The target is an Hpt domain-containing protein from Pinisolibacter: MNMIGVERTSGNGSDATTGFAAVGREPAPIDLIHLARQTFGSSDLERDVLTLFVQQGAGLARRIAEAANATERGEIAHRLKGSAFAVGAVRVGRLAQALESATATVEIRGLTTDLAQAVDEVERFVASLLAPAA

The starting antibody Fv, with each chain numbered sequentially: VH: EVKLQQSGAELVKPGASVKLSCTASGFRFRGSSTHWVKQRPGQGLEWIGRIYLYFGITKYDPKFQGKATITVDMYSNIAYLRLTSLTSEDTAVYYCGREDNVDFSWLWGAGTTVTVSS VL: DIELTQSPSSVPVTLGESVSISCRSSTSVPPFFPFNPLYWFLQRPGQSPQLLIYYASDRASGVSDRFSGSGSGTDFTLRISRVEAGDFGVYYCLQQSLKPNTFGSGTKLEIK

Here is the predicted structure of the unmutated complex.
Amino acid sequence: MNMIGVERTSGNGSDATTGFAAVGREPAPIDLIHLARQTFGSSDLERDVLTLFVQQGAGLARRIAEAANATERGEIAHRLKGSAFAVGAVRVGRLAQALESATATVEIRGLTTDLAQAVDEVERFVASLLAPAA
Amino acid sequence: EVKLQQSGAELVKPGASVKLSCTASGFRFRGSSTHWVKQRPGQGLEWIGRIYLYFGITKYDPKFQGKATITVDMYSNIAYLRLTSLTSEDTAVYYCGREDNVDFSWLWGAGTTVTVSS
Amino acid sequence: DIELTQSPSSVPVTLGESVSISCRSSTSVPPFFPFNPLYWFLQRPGQSPQLLIYYASDRASGVSDRFSGSGSGTDFTLRISRVEAGDFGVYYCLQQSLKPNTFGSGTKLEIK
Repeated sequence: MNMIGVERTSGNGSDATTGFAAVGREPAPIDLIHLARQTFGSSDLERDVLTLFVQQGAGLARRIAEAANATERGEIAHRLKGSAFAVGAVRVGRLAQALESATATVEIRGLTTDLAQAVDEVERFVASLLAPAA
Repeated sequence: EVKLQQSGAELVKPGASVKLSCTASGFRFRGSSTHWVKQRPGQGLEWIGRIYLYFGITKYDPKFQGKATITVDMYSNIAYLRLTSLTSEDTAVYYCGREDNVDFSWLWGAGTTVTVSS
Repeated sequence: DIELTQSPSSVPVTLGESVSISCRSSTSVPPFFPFNPLYWFLQRPGQSPQLLIYYASDRASGVSDRFSGSGSGTDFTLRISRVEAGDFGVYYCLQQSLKPNTFGSGTKLEIK
């Protein structure tokens, strides 16, 4: 299955998602132009990357929320941050980055709630991109 | 509790096809995939392929493309492995494995023995 | 294709000893995964495989802390301390990657 190709414009450096977001809509959960650059436009590679990222995401968000201490939370958050930015899941990456350094209990609770929501949004977005034609 | 039940042993002739099944009870579509693995007598494990259950997307080892087809019936939660043009090289135990990345588990069926004999 | 080379292929072990098993991958995991999808399984004689370690170093639920996984990049190790009778069998590593998955060749742990 092809990812939604109309959102995969050129690799010119400008982000079509940024232009799309400039009309007051929320950015897409995955920056598909970024992903296309990282995968050299290979539809098969993009599909594999997205499915594997989503396969790990919900579990890791739960592990971050349930971490026994700041060291464990920081390690998991660090890994999620790197892979999220690599696939173009920018909001997931930013939330993971904030969780890497968060120390206040109320802040951590809010961030983990937002992270779970952001991961769920990515999962639904990817599911819509990859769903077989009905 | 998730359990995997595999279909029974098969004795088949060369050139035939066979369809093996792997039924899961109590399962999660999201973050879950089913793998099929071959083990010839006295040999190691060979990965055949996988299907991501929610997405219905498959991936195969190139050695098994054309030989093996993995499908799923999402209503009954049954994954299938179809093997075609059977030869003596296909005599093996075939395992299904259910990977769940939300619970960080990988459960295995008991295996289905396929014997290809004239 | 990814090649996973396990060493040693066989190791005789006395109960109570500690042992390390190596898995070397021909390629490293791309940065798209939060954790390295490298798994360790034990297949006891006559049984299905059993997951021991996921993500290179995390123990599966119910697995003894005598098992520990380590490594990164292309080199991974499973350490088994104080080997018990139930630990004998064949150990396999598996790397899930963007290429087709591959099992290692196996390491047989035998009673000495």

All structures and binding changes described here are computational predictions, and none has been checked by experiment.

Variant 1 makes heavy N101I and D103S in CDR-H3. How does it compare with the starting design?

Result: It is a far poorer predicted binder. Heavy N101 rests against target Q55, and heavy D103 forms a salt bridge with target R62. Isoleucine removes a polar amide and serine removes the charge, so either could be responsible. The variant has no reliable pose, and the starting design remains the parent sequence.

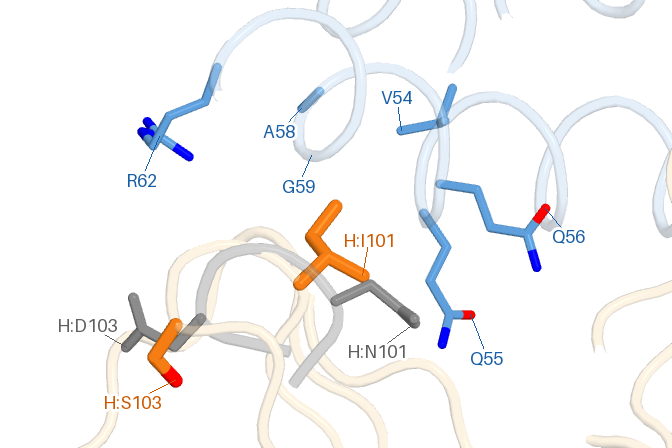
Heavy N101I and D103S near target Q55 and R62, with old side chains in gray, new ones in orange and target residues in blue. Only one of the repeated predictions is pictured each time, with dashes for its possible hydrogen bonds; a bond that most other predictions lack is treated as absent in the text.

Variant 2 combines heavy R30L with light F32E and L98I. What happens to predicted affinity?

Result: It falls sharply, and the binder cannot be placed with confidence. Heavy R30 pairs with target D120 and E123, which leucine cannot do. In CDR-L1, light F32 lies against target Q38, V49, A86 and V87, a mostly nonpolar patch that probably disfavors glutamate. Light L98, against target L45, D48 and V49, changes only in shape. The three effects cannot be separated.

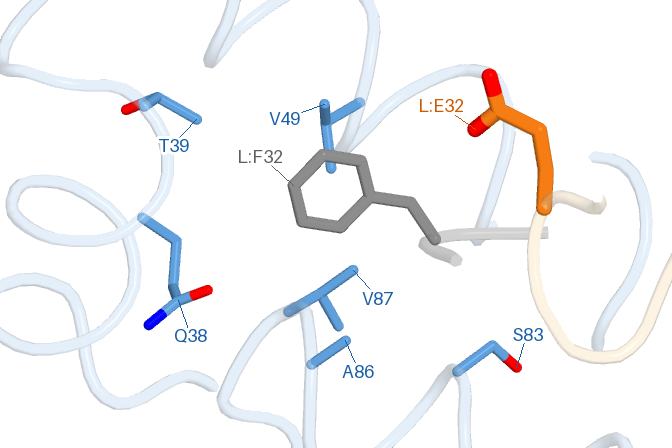
Light F32E laid onto the parent's pose, near target Q38, V49, A86 and V87.

Variant 3 pairs heavy Y54I in CDR-H2 with light D58Q in CDR-L2. Where does it rank?

Result: It ranks far lower, with no dependable pose. Heavy Y54 covers target A127, and light D58 makes a salt bridge with target R63. Losing the broad ring, the charge or both may explain the drop.

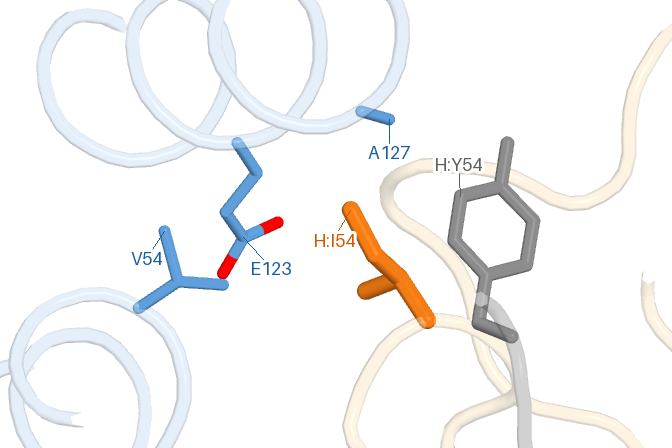
Heavy Y54I beside target V54, E123 and A127.

Variant 4 carries heavy V102L and light P34G. How does the modelled interface respond?

Result: It deteriorates, and the pose becomes uncertain. In the parent sequence, heavy V102 hydrogen-bonds to target R62 through the backbone, while light P34 nestles against target Q56, L80 and S83. Glycine gives up both the surface and the rigidity of proline, a plausible cause that this pair does not isolate.

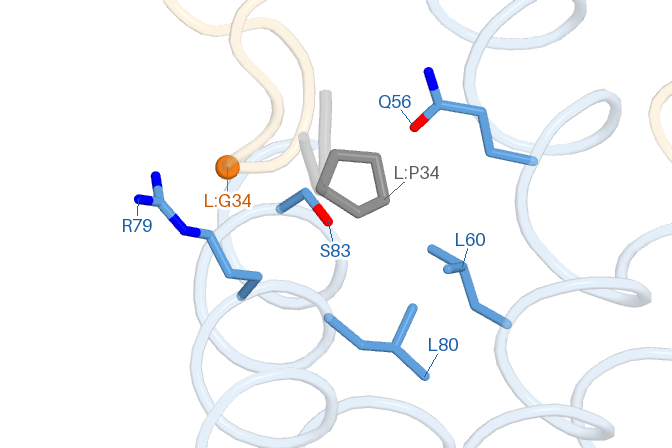
Light P34G laid onto the parent's pose, near target Q56, L80 and S83.

Variant 5 introduces heavy G31K and S32D in CDR-H1. What is the effect on predicted binding?

Result: It is greatly reduced. Heavy G31 only grazes target Q55, and heavy S32 makes a backbone hydrogen bond to it. Two larger, charged residues may crowd this spot or reshape the loop, though no trustworthy pose is available to show it.

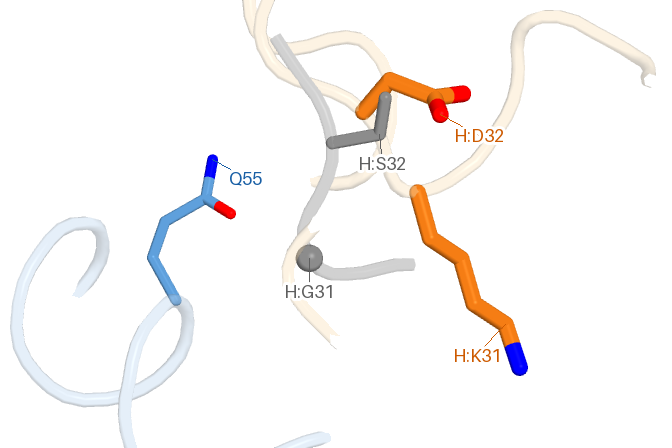
Heavy G31K and S32D laid onto the parent's pose, beside target Q55.

Variant 6 joins heavy N101Y with light D58E. How does it fare?

Result: Predicted affinity falls steeply, and no convincing pose emerges. Tyrosine is much bulkier than the asparagine lying against target Q55. Glutamate keeps the charge that pairs with target R63 but extends its reach. Both positions also change in earlier low-ranking variants, but never alone.

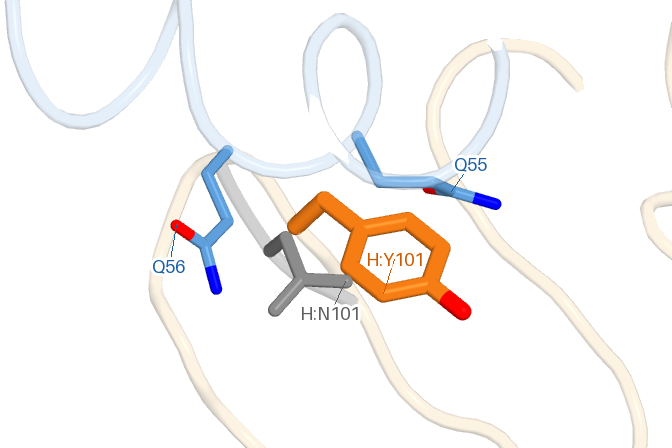
Heavy N101Y laid onto the parent's pose, near target Q55 and Q56.

Variant 7 has one framework mutation, light Y54E. What does it do?

Result: The variant is a much poorer predicted binder and lacks a reliable pose. Light Y54 scarcely touches target R63, and glutamate might seem a natural partner for arginine, so the contacts do not explain this. The ring may support the neighboring loops.

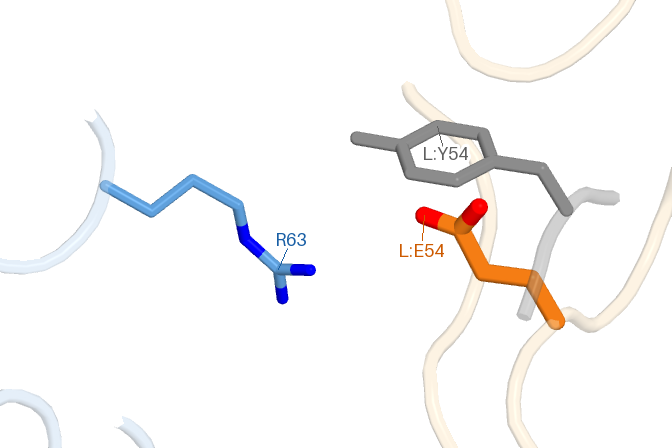
Light Y54E next to target R63.

Variant 8 tries light Y54Q together with light L98K in CDR-L3. Where does it stand?

Result: It ranks far below the parent sequence, again without a settled pose. Glutamine is neutral but, like glutamate, removes the ring near target R63. Lysine could pair with target D48, yet it also brings a charge to target L45 and V49, where leucine fits naturally. Either mutation could account for the loss.

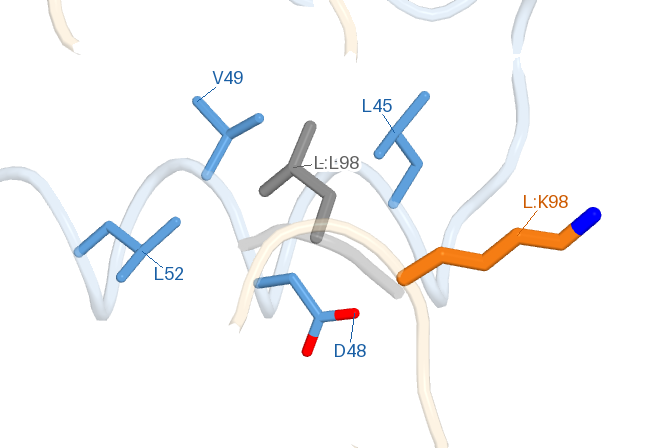
Light L98K near target L45, D48, V49 and L52.

Variant 9 makes heavy Y52F, F55L and V102L. How does predicted binding change?

Result: It is improved. Heavy F52 keeps the tyrosine's contacts with target T51 and Q55 and adds target V54. Heavy L55 gives up target V54 but stays against T51, V126 and A127. Heavy L102 trades the backbone bond to target R62 for packing against A58. The nonpolar side chains seem to fit these helical surfaces better, though the credit belongs to the group. V102L is tolerated here, which casts more suspicion on light P34G in variant 4. This becomes the parent sequence.

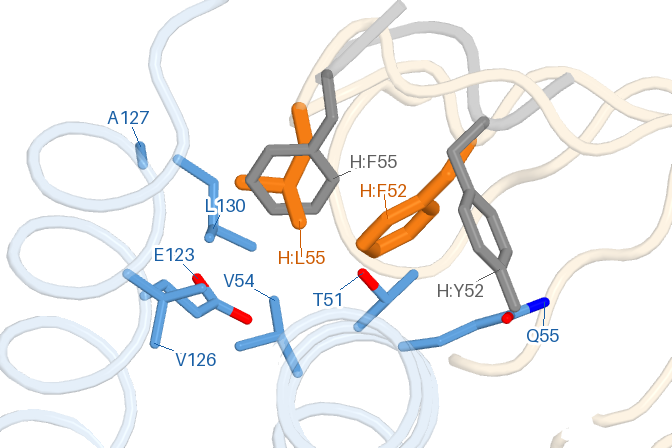
Heavy F55L and Y52F against target T51, V54, Q55, V126 and A127.

Variant 10 applies heavy Y54L and L55F. What becomes of the modelled interface?

Result: It deteriorates severely, leaving no credible pose. Heavy Y54 now lies against target E123 and A127, and heavy L55 against target T51, V126 and A127. Phenylalanine at 55 is compatible with the starting pose, so the missing tyrosine is the likelier cause, consistent with variant 3.

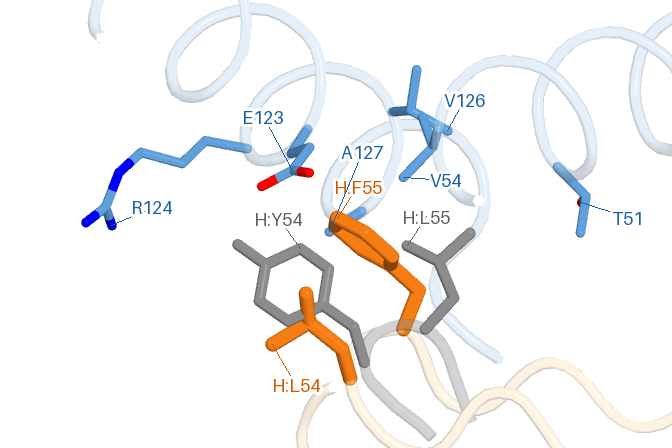
Heavy L55F and Y54L laid onto the parent's pose, near target T51, E123, V126 and A127.

Variant 11 changes only heavy I57D, in CDR-H2. How does it rank?

Result: It ranks higher. Isoleucine leans on target R47 and L130, whereas aspartate forms a salt bridge with R47 and touches T51. Complementing the arginine's charge probably serves better than packing against it. Elsewhere, heavy Y54 gains contact with target V54, heavy R30 stops packing against target E123 while keeping their salt bridge, and heavy E99 loses a hydrogen bond to target Q55. I57D enters the parent sequence.

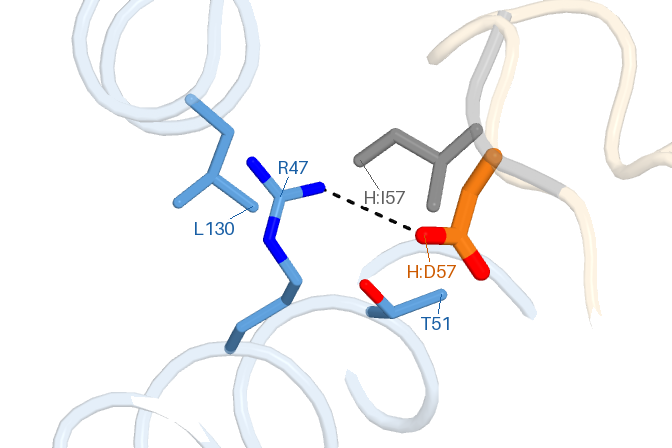
Heavy I57D near target R47, T51 and L130.

Variant 12 combines heavy R30H and F52Q. What is the predicted outcome?

Result: Predicted binding is strongly reduced, and the pose is unresolved. Histidine is shorter than arginine and mostly uncharged, a weak substitute in the salt bridge with target E123. Glutamine removes the ring that spans target T51, V54 and Q55. Both losses may matter.

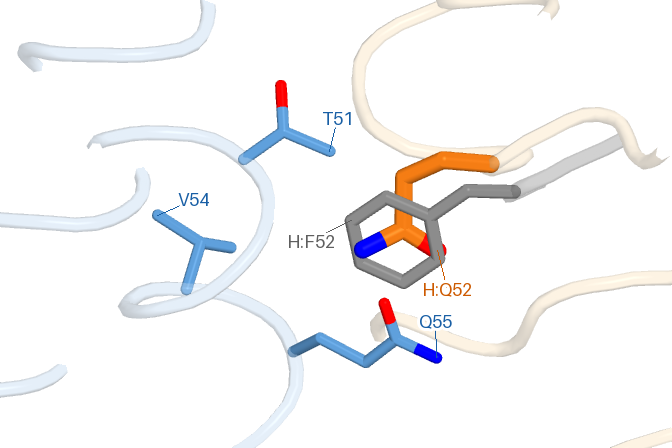
Heavy F52Q beside target T51, V54 and Q55.

Variant 13 carries heavy R28D and K59R. How does it compare with the parent sequence?

Result: It is a poorer predicted binder. Heavy R28 sits near the like-charged target R62, but aspartate finds no lasting contact in its place. Heavy R59 preserves the lysine's salt bridge with target D48. Meanwhile heavy R30 loses its salt bridge with target E123, which may outweigh any relief from repulsion.

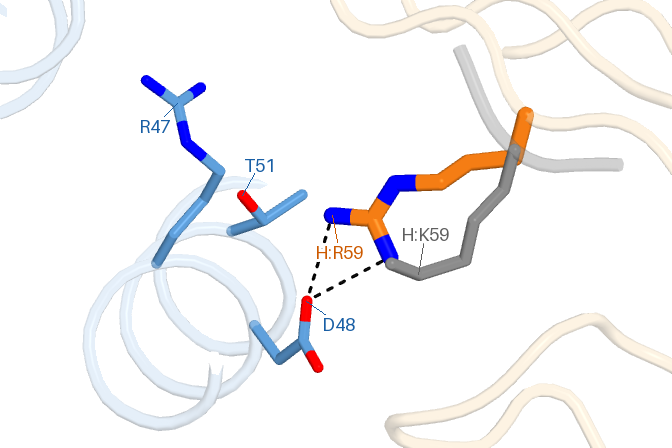
Heavy K59R near target R47, D48 and T51.

Variant 14 makes light Y55R in CDR-L2. What happens to predicted affinity?

Result: It falls a long way, and the variant has no dependable pose. Light Y55 lies against target Q56. Arginine removes the aromatic ring and brings positive charge toward target R63 and R79, so lost packing and repulsion are both plausible.

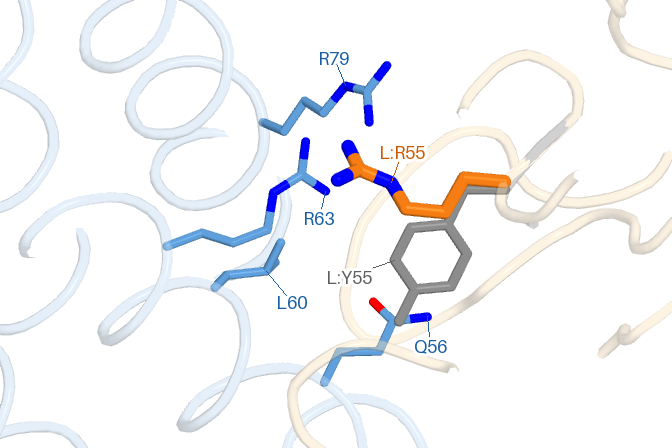
Light Y55R laid onto the parent's pose, near target Q56, L60, R63 and R79.

Variant 15 places light F32D and F35Y in CDR-L1. Where does it rank?

Result: It ranks much lower and cannot be positioned reliably. Light F32 covers target Q38, T39, V49 and A86, while light F35 meets target Q56 and R79. As in variant 2, an acid at light 32 probably suits its patch badly, although the new hydroxyl at light 35 could contribute.

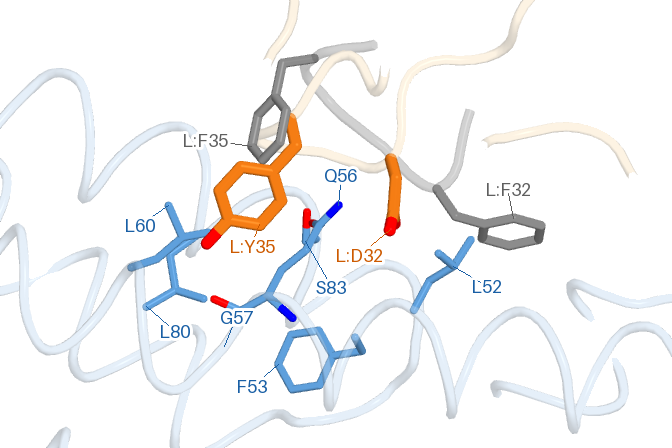
Light F35Y and F32D laid onto the parent's pose, with target L52, F53, Q56, L60 and S83.

Variant 16 pairs heavy S33N in CDR-H1 with light F33L in CDR-L1. How does the modelled interface respond?

Result: It improves. Heavy N33 retains serine's hydrogen bond to target Q55. Light L33 stays against target L52 and adds a backbone hydrogen bond to target S83, perhaps because the smaller side chain lets the loop settle. Light F32 gains target L52 and V87, and heavy D103 regains its salt bridge with target R62. Heavy Y54 loses target V54, and light D58 loses a salt bridge with target R79. Both mutations join the parent sequence, their separate contributions unknown.

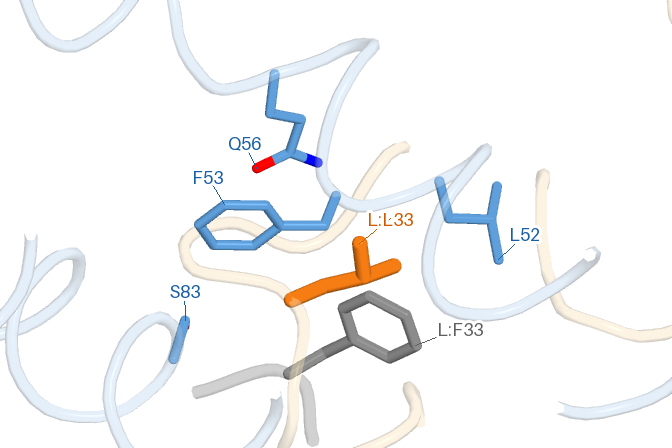
Light F33L near target L52, F53, Q56 and S83.

Variant 17 introduces heavy G56R in CDR-H2 and light P37L in CDR-L1. How does it fare?

Result: Predicted affinity rises. Heavy G56 has no persistent contact, whereas arginine reaches target P132 and A134 in the terminal loop. Light L37 packs against target Q56, which proline only brushes. The pose shifts: heavy Y54 and L55 gain target V54, and heavy F104 gains target L60. Heavy D57 leaves target T51, and the salt bridges from heavy K59 to target D48 and heavy D103 to target R62 disappear. Broader packing appears to compensate, and both mutations are kept.

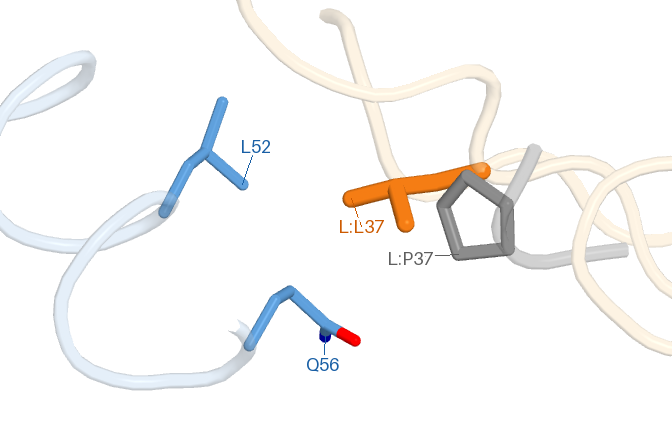
Light P37L beside target L52 and Q56.

Variant 17 is the best design overall, a far better predicted binder than the start, with a confidently modelled interface. It carries heavy S33N, Y52F, F55L, G56R, I57D and V102L, and light F33L and P37L.

Its sequence is: VH: EVKLQQSGAELVKPGASVKLSCTASGFRFRGSNTHWVKQRPGQGLEWIGRIFLYLRDTKYDPKFQGKATITVDMYSNIAYLRLTSLTSEDTAVYYCGREDNLDFSWLWGAGTTVTVSS VL: DIELTQSPSSVPVTLGESVSISCRSSTSVPPFLPFNLLYWFLQRPGQSPQLLIYYASDRASGVSDRFSGSGSGTDFTLRISRVEAGDFGVYYCLQQSLKPNTFGSGTKLEIK

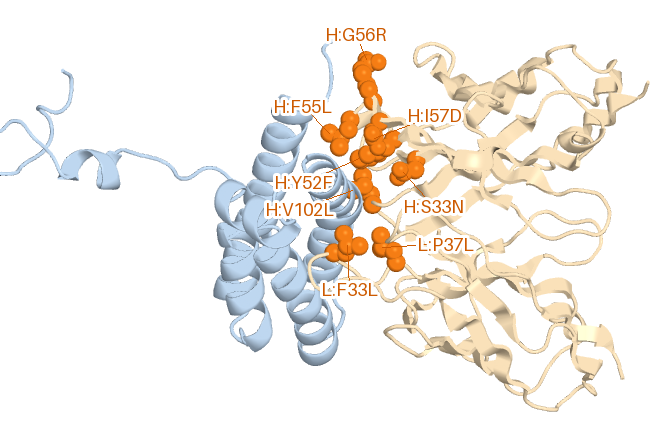
The final complex, with the target in pale blue, the binder in pale orange and the side chains that differ from the start as orange spheres.

For this target, the predictions favor aromatic and aliphatic side chains across the helical faces. Heavy F52, Y54 and L55 together cover target T51, V54, V126 and A127, while heavy L102 and F104 meet target A58, G59 and L60. Light F32, P34 and F35 cover the patch around target V49, L52, F53 and V87. Target Q55 is served by small polar residues, heavy N33 and N101, and target Q56 by light L37 and Y55.

Around this core, the models favor arginine at heavy 30 for target E123, aspartate at light 58 for target R63 and R79, and a long side chain at heavy 56 for the terminal loop. Aspartate at heavy 57 is favored when introduced, although its bridge to target R47 is not evident in the final pose, and light K99 takes over the pairing with target D48.

The predictions most clearly disfavor glutamate at light 54 and arginine at light 55, so both tyrosines are worth keeping. Evidence from combined mutations also argues against acids at light 32, glycine at light 34, charged residues at heavy 31 and 32, and removing the rings at heavy 52 and 54.